# Designing a minibinder against bacterial ribosomal protein uS7

How can a small helical protein grip a surface that mixes greasy side chains, positive charges and the backbone of a strand? Nonpolar groups need close cover, while polar groups need a partner to replace the water they lose. That is the problem posed by this site on uS7, a protein of the bacterial small ribosomal subunit.

Target sequence: MINELAQDQNTEQRNRELNRREQKFLFRTTNKNMPRHSYKKRVFKKDKLFDSLEVAKLINYIMINGKKSVAEGLVYKVMDELKKQFDEPLKLLHLAIENVAPIHEVKARRLGGASYLVPTEVRRERKLKLALNWIIDAAKARTNKEFHTFDQKLLAEIVEASKNQGAAIAKKLQTEKLADANKAFSHLKW

Starting binder, 63 residues: DSLMEIMVELLEALVENPDDAEEIAEQLKEAMKENRDGDDEDMAIARVMLQGIERFVAARENQ

Backbone model:
Amino acid sequence: MINELAQDQNTEQRNRELNRREQKFLFRTTNKNMPRHSYKKRVFKKDKLFDSLEVAKLINYIMINGKKSVAEGLVYKVMDELKKQFDEPLKLLHLAIENVAPIHEVKARRLGGASYLVPTEVRRERKLKLALNWIIDAAKARTNKEFHTFDQKLLAEIVEASKNQGAAIAKKLQTEKLADANKAFSHLKW
Amino acid sequence: DSLMEIMVELLEALVENPDDAEEIAEQLKEAMKENRDGDDEDMAIARVMLQGIERFVAARENQ
């Protein structure tokens, strides 16, 4: 059975130089999913396995150098581990995203030849982008003392974010605090 | 401490003690040097924040 994880781990280590995409493809194909043809279409398509925009965006933001099958393998492994621990892994992922998404941020604007920071309400599409990227960055920043692989780091960060904990949540809080402080400073400029 | 965290602390300190603006600008410059390989968005925000503080300092010195 393709979910022989020890076998997949050994194969991935040996064949890293050869073709990561083909090794991860075997893991994906046992979960059968009707592929959607996408020839330069937008990333707004839902993912093949979970039929979820949030999962599709997570895959896209993790993807390096266009290696989508590698990113899919990582994300699907994380989702499978979430499913072992929680009844509804998609709801847990959504809660993590919702907790990390900021309400306000600062944006730079040019006015009369100078640049200013302006407190700005975050739109829905940008909320998803920021939340996912902060979760990914927080996972990357976790030390190997806790976890040895990125999928383990990402799993831990998603679970912590769902509990309003972790570095992604810290980033959200700092972002909102900076917007508040900038608003207060703007009142002093007069 | 991350650059973002430092920016929050310095901007809050500036609101509380506007007379410290020049020292706060210098501390922000040092934080930017120590975090130049950090998040590009945070660095971009820091550059605009520094410019704003420097304009504030200049305005107070002319008054």
């Amino acid at each position: 059975m393709i979910n022989e994880l020890a076998q997949d781990q050994n194969t991935e280590q040996r064949n890293r130089e050869l073709n990561r995409r083909e090794q991860k493809f075997l893991f994906r194909t046992t979960n059968k999913n009707m592929p959607r043809h996408s020839y330069k279409k937008r990333v707004f398509k839902k993912d093949k396995l979970f039929d979820s925009l949030e999962v599709a965006k997570l895959i896209n933001y993790i993807m390096i150098n266009g290696k989508k099958s590698v990113a899919e393998g990582l994300v699907y492994k994380v989702m499978d581990e979430l499913k072992k621990q929680f009844d509804e892994p998609l709801k847990l992922l959504h809660l993590a995203i919702e907790n990390v998404a900021p309400i306000h941020e600062v944006k730079a604007r040019r006015l009369g030849g100078a640049s200013y920071l302006v407190p700005t309400e975050v739109r829905r599409e940008r909320k998803l982008k920021l939340a996912l990227n902060w979760i990914i960055d927080a996972a990357k920043a976790r030390t190997n003392k806790e976890f040895h692989t990125f999928d383990q780091k990402l799993l831990a960060e998603i679970v912590e974010a769902s509990k309003n904990q972790g570095a992604a949540i810290a980033k959200k809080l700092q972002t909102e605090k900076l917007a508040d402080a900038n608003k207060a400073f703007s009142h002093l400029k007069w | 401490d991350s650059l973002m965290e430092i920016m929050v602390e310095l901007l809050e300190a500036l609101v509380e003690n506007p007379d410290d603006a020049e020292e706060i600008a210098e501390q922000l410059k040092e934080a930017m040097k120590e975090n130049r390989d950090g998040d590009d968005e945070d660095m971009a925000i820091a550059r605009v924040m520094l410019q704003g503080i420097e304009r504030f300092v200049a305005a107070r010195e002319n008054q």

All structures and outcomes here are computed predictions, and no affinity has been measured.

In the starting model, binder helix 1 lies along the target helix bearing Q174, L178 and F185. Binder helix 3 crosses the target strand around Y116, and binder D39 and D42 form salt bridges with target K171. Each mutant is made from, and compared with, the best design so far, called the template. Replacements are discarded unless the mutant becomes the new template.

## Contacts along helices 1 and 3

Introducing R47->Y into the binder sharply lowers its predicted affinity. R47, in helix 3, has no steady target contact, yet with tyrosine there the binder cannot be placed reliably. The contacts do not explain this loss.

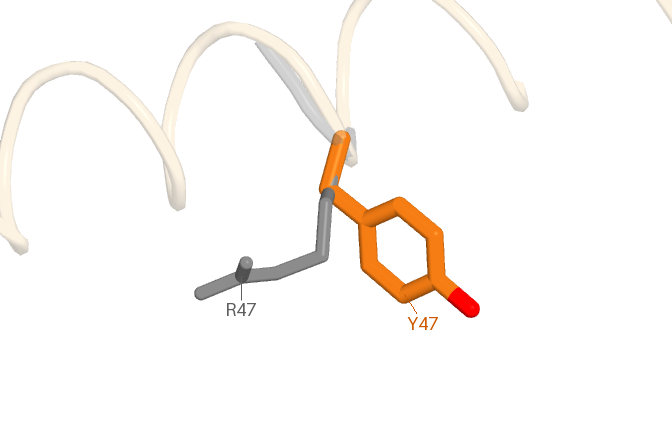
R47->Y laid onto the template's pose, with the old side chain gray and the new one orange; target residues, blue in the close-ups, are too distant to be drawn here. Each close-up shows one of several predicted models, with close polar atoms joined by dashes; the discussion ignores those that don't recur across predictions.

In the M7->G + E12->N mutant, the binder's predicted hold is much weaker. In helix 1, M7 rests against target L178 and E12 grazes target A181, whereas the mutant has no dependable binding mode. Glycine removes a nonpolar side chain, and both new residues favor helices less, so either could be responsible.

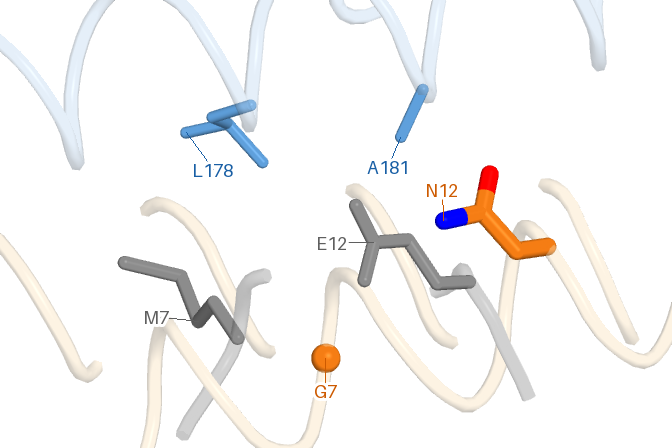
M7->G + E12->N, with target L178 and A181.

If G52->L is introduced, the prediction is a severe impairment of binding. G52, in helix 3, only brushes target F185, and with leucine the complex becomes uncertain. A branched, wholly nonpolar side chain may suit this space poorly in shape or chemistry.

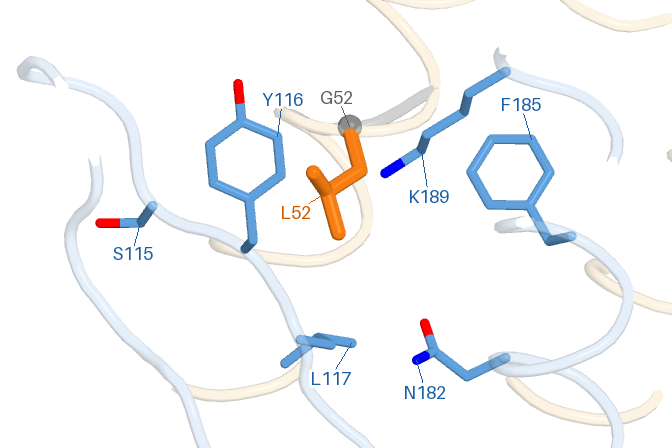
G52->L laid onto the template's pose, with target S115, Y116, L117, N182, F185 and K189.

Once V8->L + L14->V is introduced, the modelled interaction weakens greatly. V8 sits against target Q174, K177 and L178, and L14 against target F185, but the mutant finds no convincing arrangement. The exchange preserves overall composition, which suggests that it matters where along helix 1 the bulk sits.

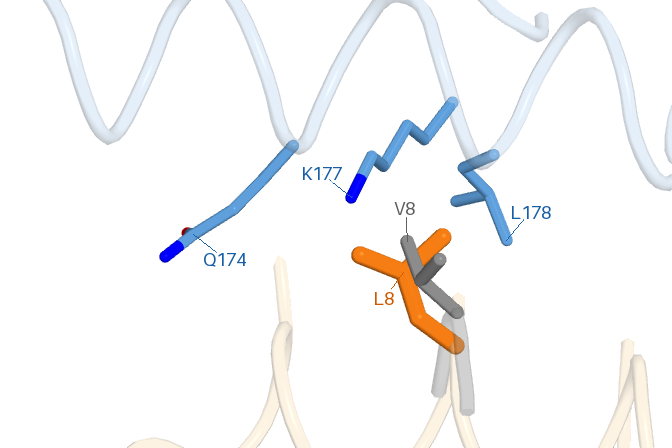
V8->L, with target Q174, K177 and L178.

After V48->T, the binder shows a large loss in predicted affinity. V48, in helix 3, covers target S115, Y116 and L117, while the threonine mutant cannot be docked with confidence. The two side chains are nearly the same shape, so the likely cost is a hydroxyl group where a methyl met the strand.

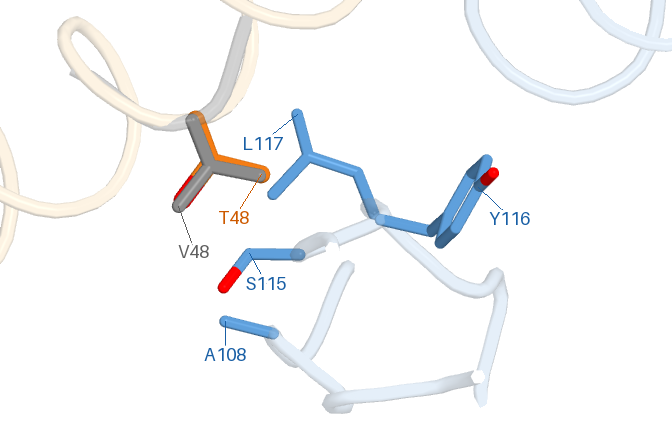
V48->T laid onto the template's pose, with target A108, S115, Y116 and L117.

V15->A renders the binder far less potent in the prediction. V15, in helix 1, touches target A184, F185 and L188, and with alanine no reliable complex emerges. The shorter side chain probably leaves this nonpolar patch poorly covered.

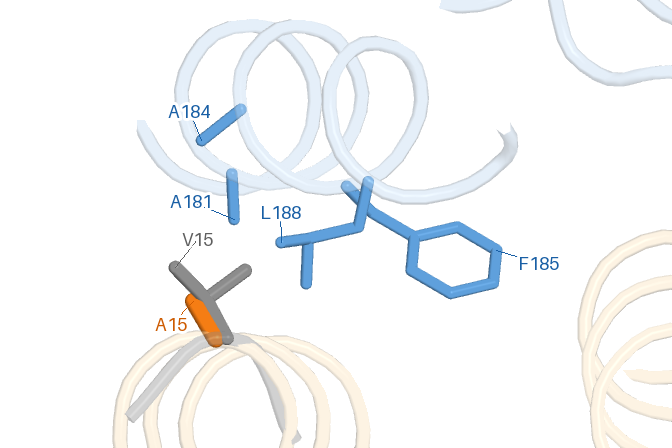
V15->A laid onto the template's pose, with target A181, A184, F185 and L188.

## Between the target's strand and helix

Introducing G52->Q greatly raises the predicted affinity, and this mutant becomes the template. Where glycine barely reached target F185, glutamine lies against Y116, L117 and F185 and hydrogen bonds to the backbone of L117. Binder R55 also gains contact with target A114 and W190, and binder Q63 bonds to the W190 backbone. Compare leucine at this position: both residues add bulk, but only glutamine offers an amide to the strand, which plausibly accounts for the difference.

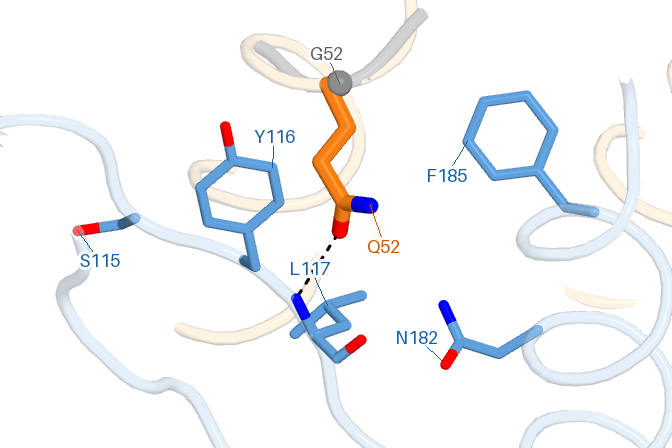
G52->Q, with target S115, Y116, L117, N182 and F185.

In the V8->A + R55->K mutant, the predicted hold is far weaker, and the binding mode is unresolved. Alanine offers less surface than V8 to target Q174, K177 and L178. Lysine keeps the charge of R55 but lacks its flat guanidinium group, and R55 both bonds to the target S115 backbone and lies against A114, Y116 and W190. The two effects cannot be separated here.

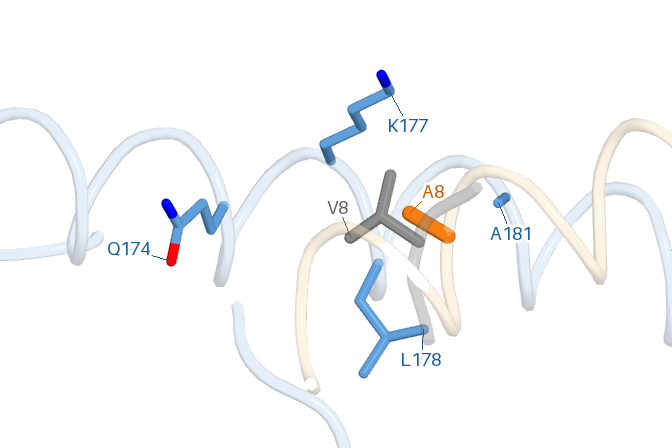
V8->A, with target Q174, K177, L178 and A181.

If E12->D is introduced, binding is predicted to suffer badly. E12 lightly touches target K177 and A181, whereas aspartate grazes only A181, and binder V8 loses target Q174. These are small changes for so large an effect. Aspartate's shorter reach and poorer helix propensity may both contribute.

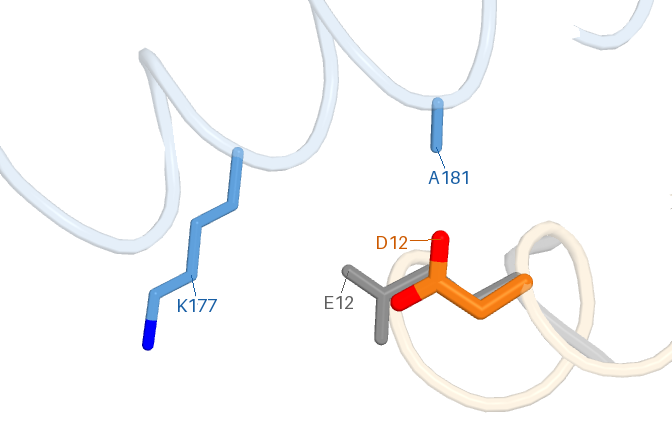
E12->D, with target K177 and A181.

Once Q52->R is introduced, the computed interaction weakens sharply. Arginine keeps contact with target Y116 but gives up L117, F185 and the backbone hydrogen bond. Binder R55 also loses its bond to target S115. Polarity alone is evidently insufficient: this position seems to need glutamine's length and neutral amide.

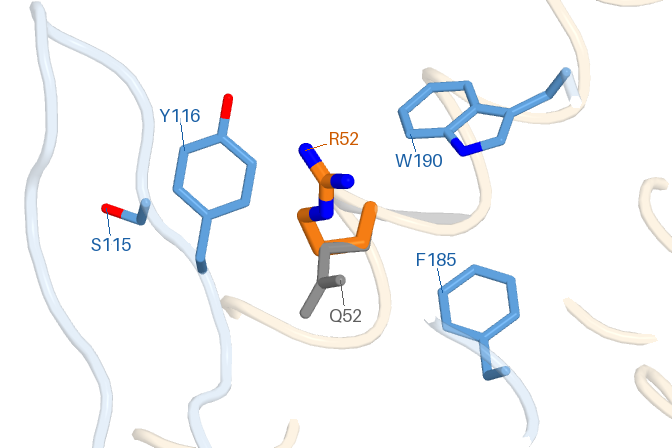
Q52->R, with the template laid onto the new pose and target S115, Y116, F185 and W190 drawn.

## The target's long helix and C-terminal tail

After V15->I + F56->L, the binder shows a loss in predicted affinity. I15 keeps valine's contacts with target A184 and F185 and adds A181. In helix 3, L56 retains target F185 and W190 but loses the L188 contact that phenylalanine makes. Binder V8 also parts from target Q174, and R55 from W190. Losing the aromatic ring may loosen the fit around the tail, although isoleucine could share the blame.

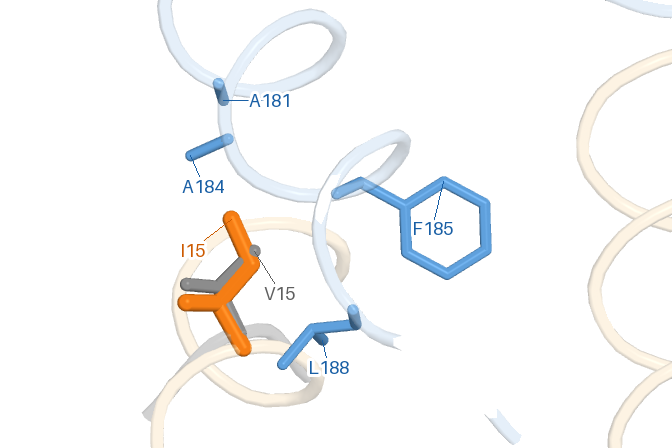
V15->I, with target A181, A184, F185 and L188.

V8->W renders the binder much less potent by prediction. Valine fits against target Q174, K177 and L178, but tryptophan leaves no trustworthy pose. Its large ring probably cannot fit between the two helices. The earlier leucine and alanine mutants are consistent with a need for valine's size, though each carries a second replacement.

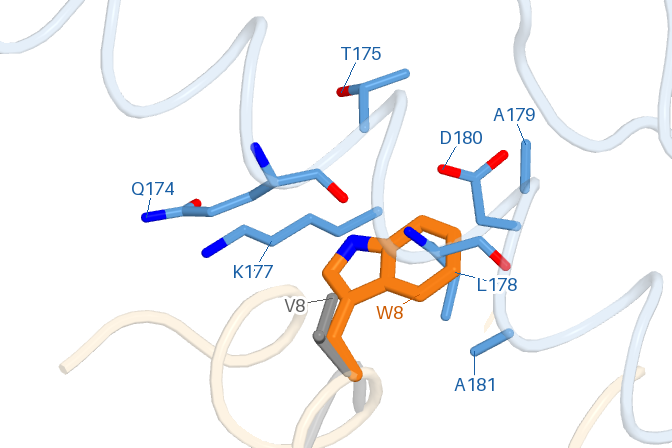
V8->W laid onto the template's pose, with the target stretch around Q174, K177, L178 and A181.

Introducing R55->W + F56->I lowers the predicted affinity steeply, and no credible complex forms in the model. Tryptophan cannot reproduce the guanidinium group that bonds to target S115, and isoleucine removes the ring lying against target F185, L188 and W190. Either change could disturb this end of helix 3.

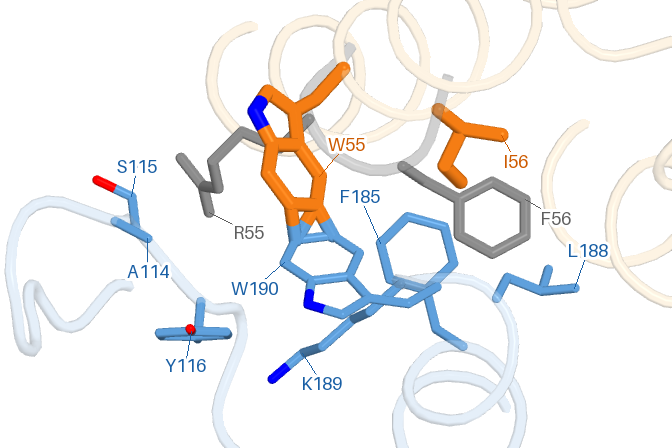
R55->W + F56->I, with target A114, S115, Y116, F185, L188, K189 and W190.

In the M7->Y + L14->I mutant, the computed hold is much weaker. I14 still meets target F185, but Y7 fails to keep methionine's contact with L178. Binder S2 gains a hydrogen bond to target Q174 while V8 loses touch with it, suggesting a shift in helix 1. The uncovered L178 is a plausible cause, but neither replacement is tested alone.

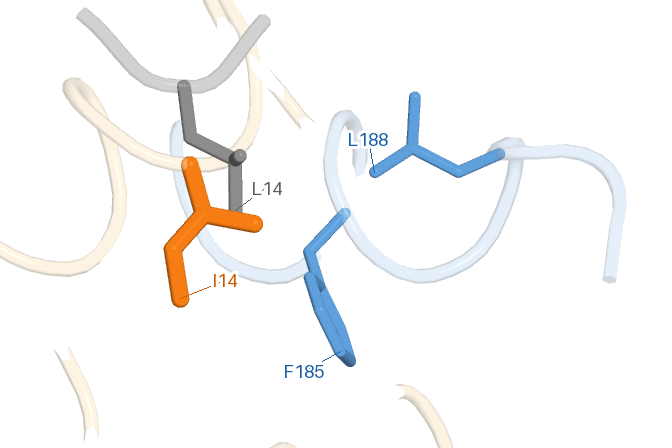
L14->I, with target F185 and L188.

If R55->Y is introduced, the predicted result is a large impairment. Tyrosine retains only target W190, giving up A114, Y116 and the bond to the S115 backbone. Arginine appears to link strand and tail in a way this ring cannot.

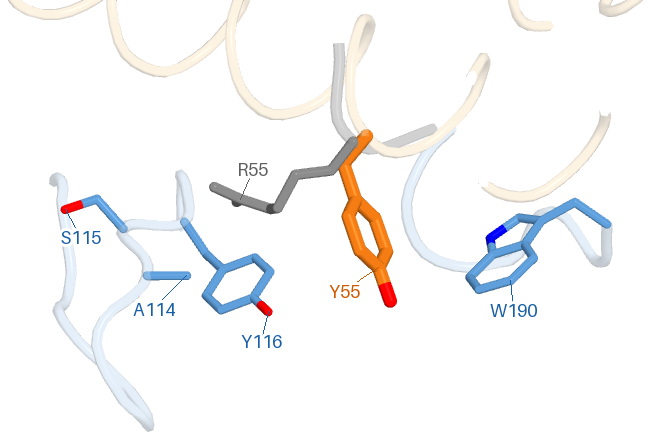
R55->Y, with target A114, S115, Y116 and W190.

Once R55->F is introduced, the modelled interaction weakens, though less than with tyrosine. Phenylalanine likewise keeps only target W190, supporting the inference that arginine's strand contacts matter. The contacts do not explain why the two rings differ.

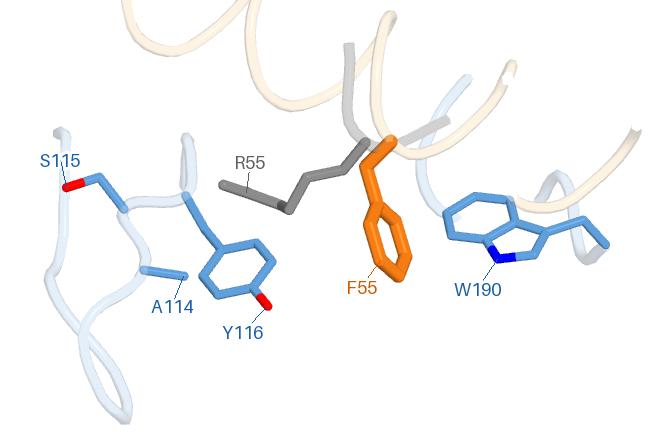
R55->F, with target A114, S115, Y116 and W190.

## The rim and helix 2

After K33->R + Q51->E, the binder shows a gain in predicted affinity, and this mutant becomes the template. Position 33, in helix 2, has no steady target contact with either residue. Position 51, in helix 3, only skims target S115 before and after. The contacts leave the gain unexplained. Added negative charge might suit this basic target, but neither replacement can be credited alone.

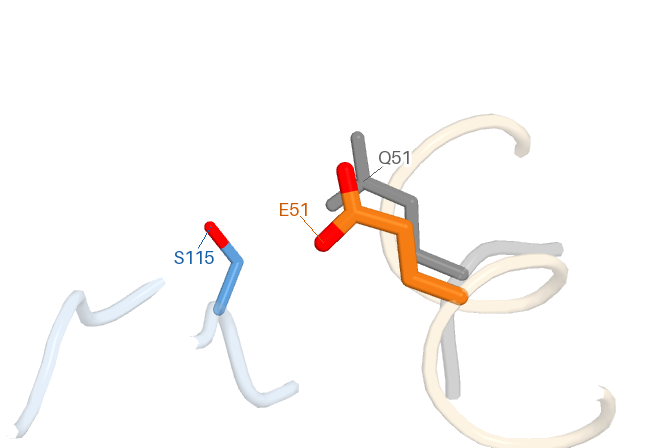
Q51->E, with target S115.

K29->R renders the binder neither more nor less potent, as far as the prediction can tell, and the template stays. Neither residue makes lasting contact with the target from helix 2, and the charge is conserved, so little change is reasonable.

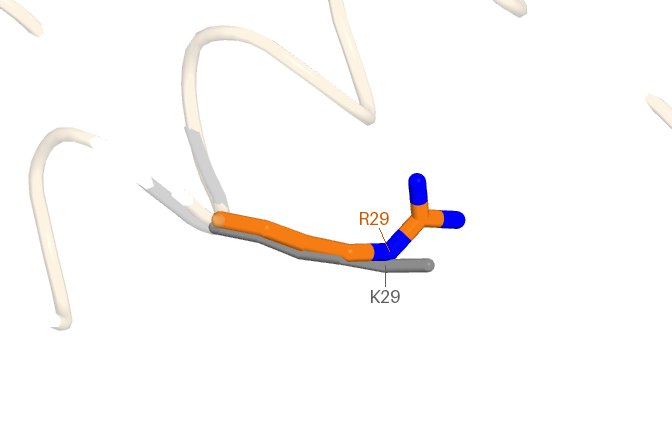
K29->R, with no target residue near enough to be drawn.

## What this target asks of a binder

The best design carries K33->R + Q51->E + G52->Q. It has a confidently modelled interface and is predicted to bind far better than the starting binder.

Final sequence: DSLMEIMVELLEALVENPDDAEEIAEQLKEAMRENRDGDDEDMAIARVMLEQIERFVAARENQ

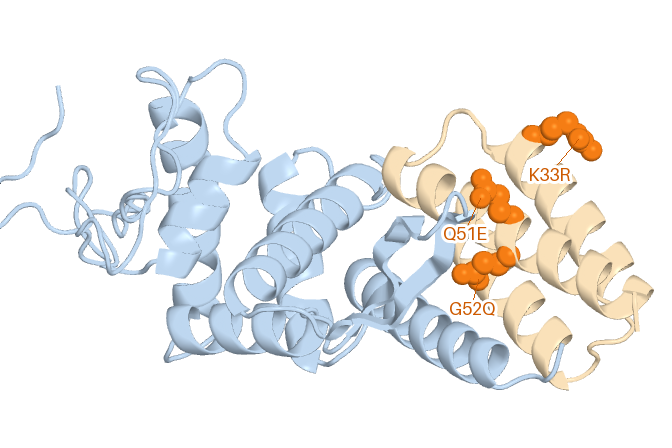
The final complex, with the target pale blue, the binder pale orange and side chains that differ from the start as orange spheres.

Along the target strand, the predictions favor nonpolar cover combined with hydrogen bonds to the backbone. That means valine at binder position 48, glutamine at 52 to pair with target L117, and arginine at 55 to pair with target S115 while reaching W190. They disfavor threonine at 48, leucine or arginine at 52, and aromatic rings at 55.

Along the target helix and tail, they favor closely fitted nonpolar residues. Binder V8 and V15 have the most direct support, while the case for M7, L14 and F56 rests on paired replacements. Binder M4, L11, I45 and the D39 and D42 salt bridges to target K171 also carry the modelled interface, but are untested.

Designs fare worse in the predictions with a bulky ring at 8 or a shortened side chain at 15. They also suffer with aspartate at 12 or tyrosine at 47, so a position with little or no target contact is not necessarily free to change.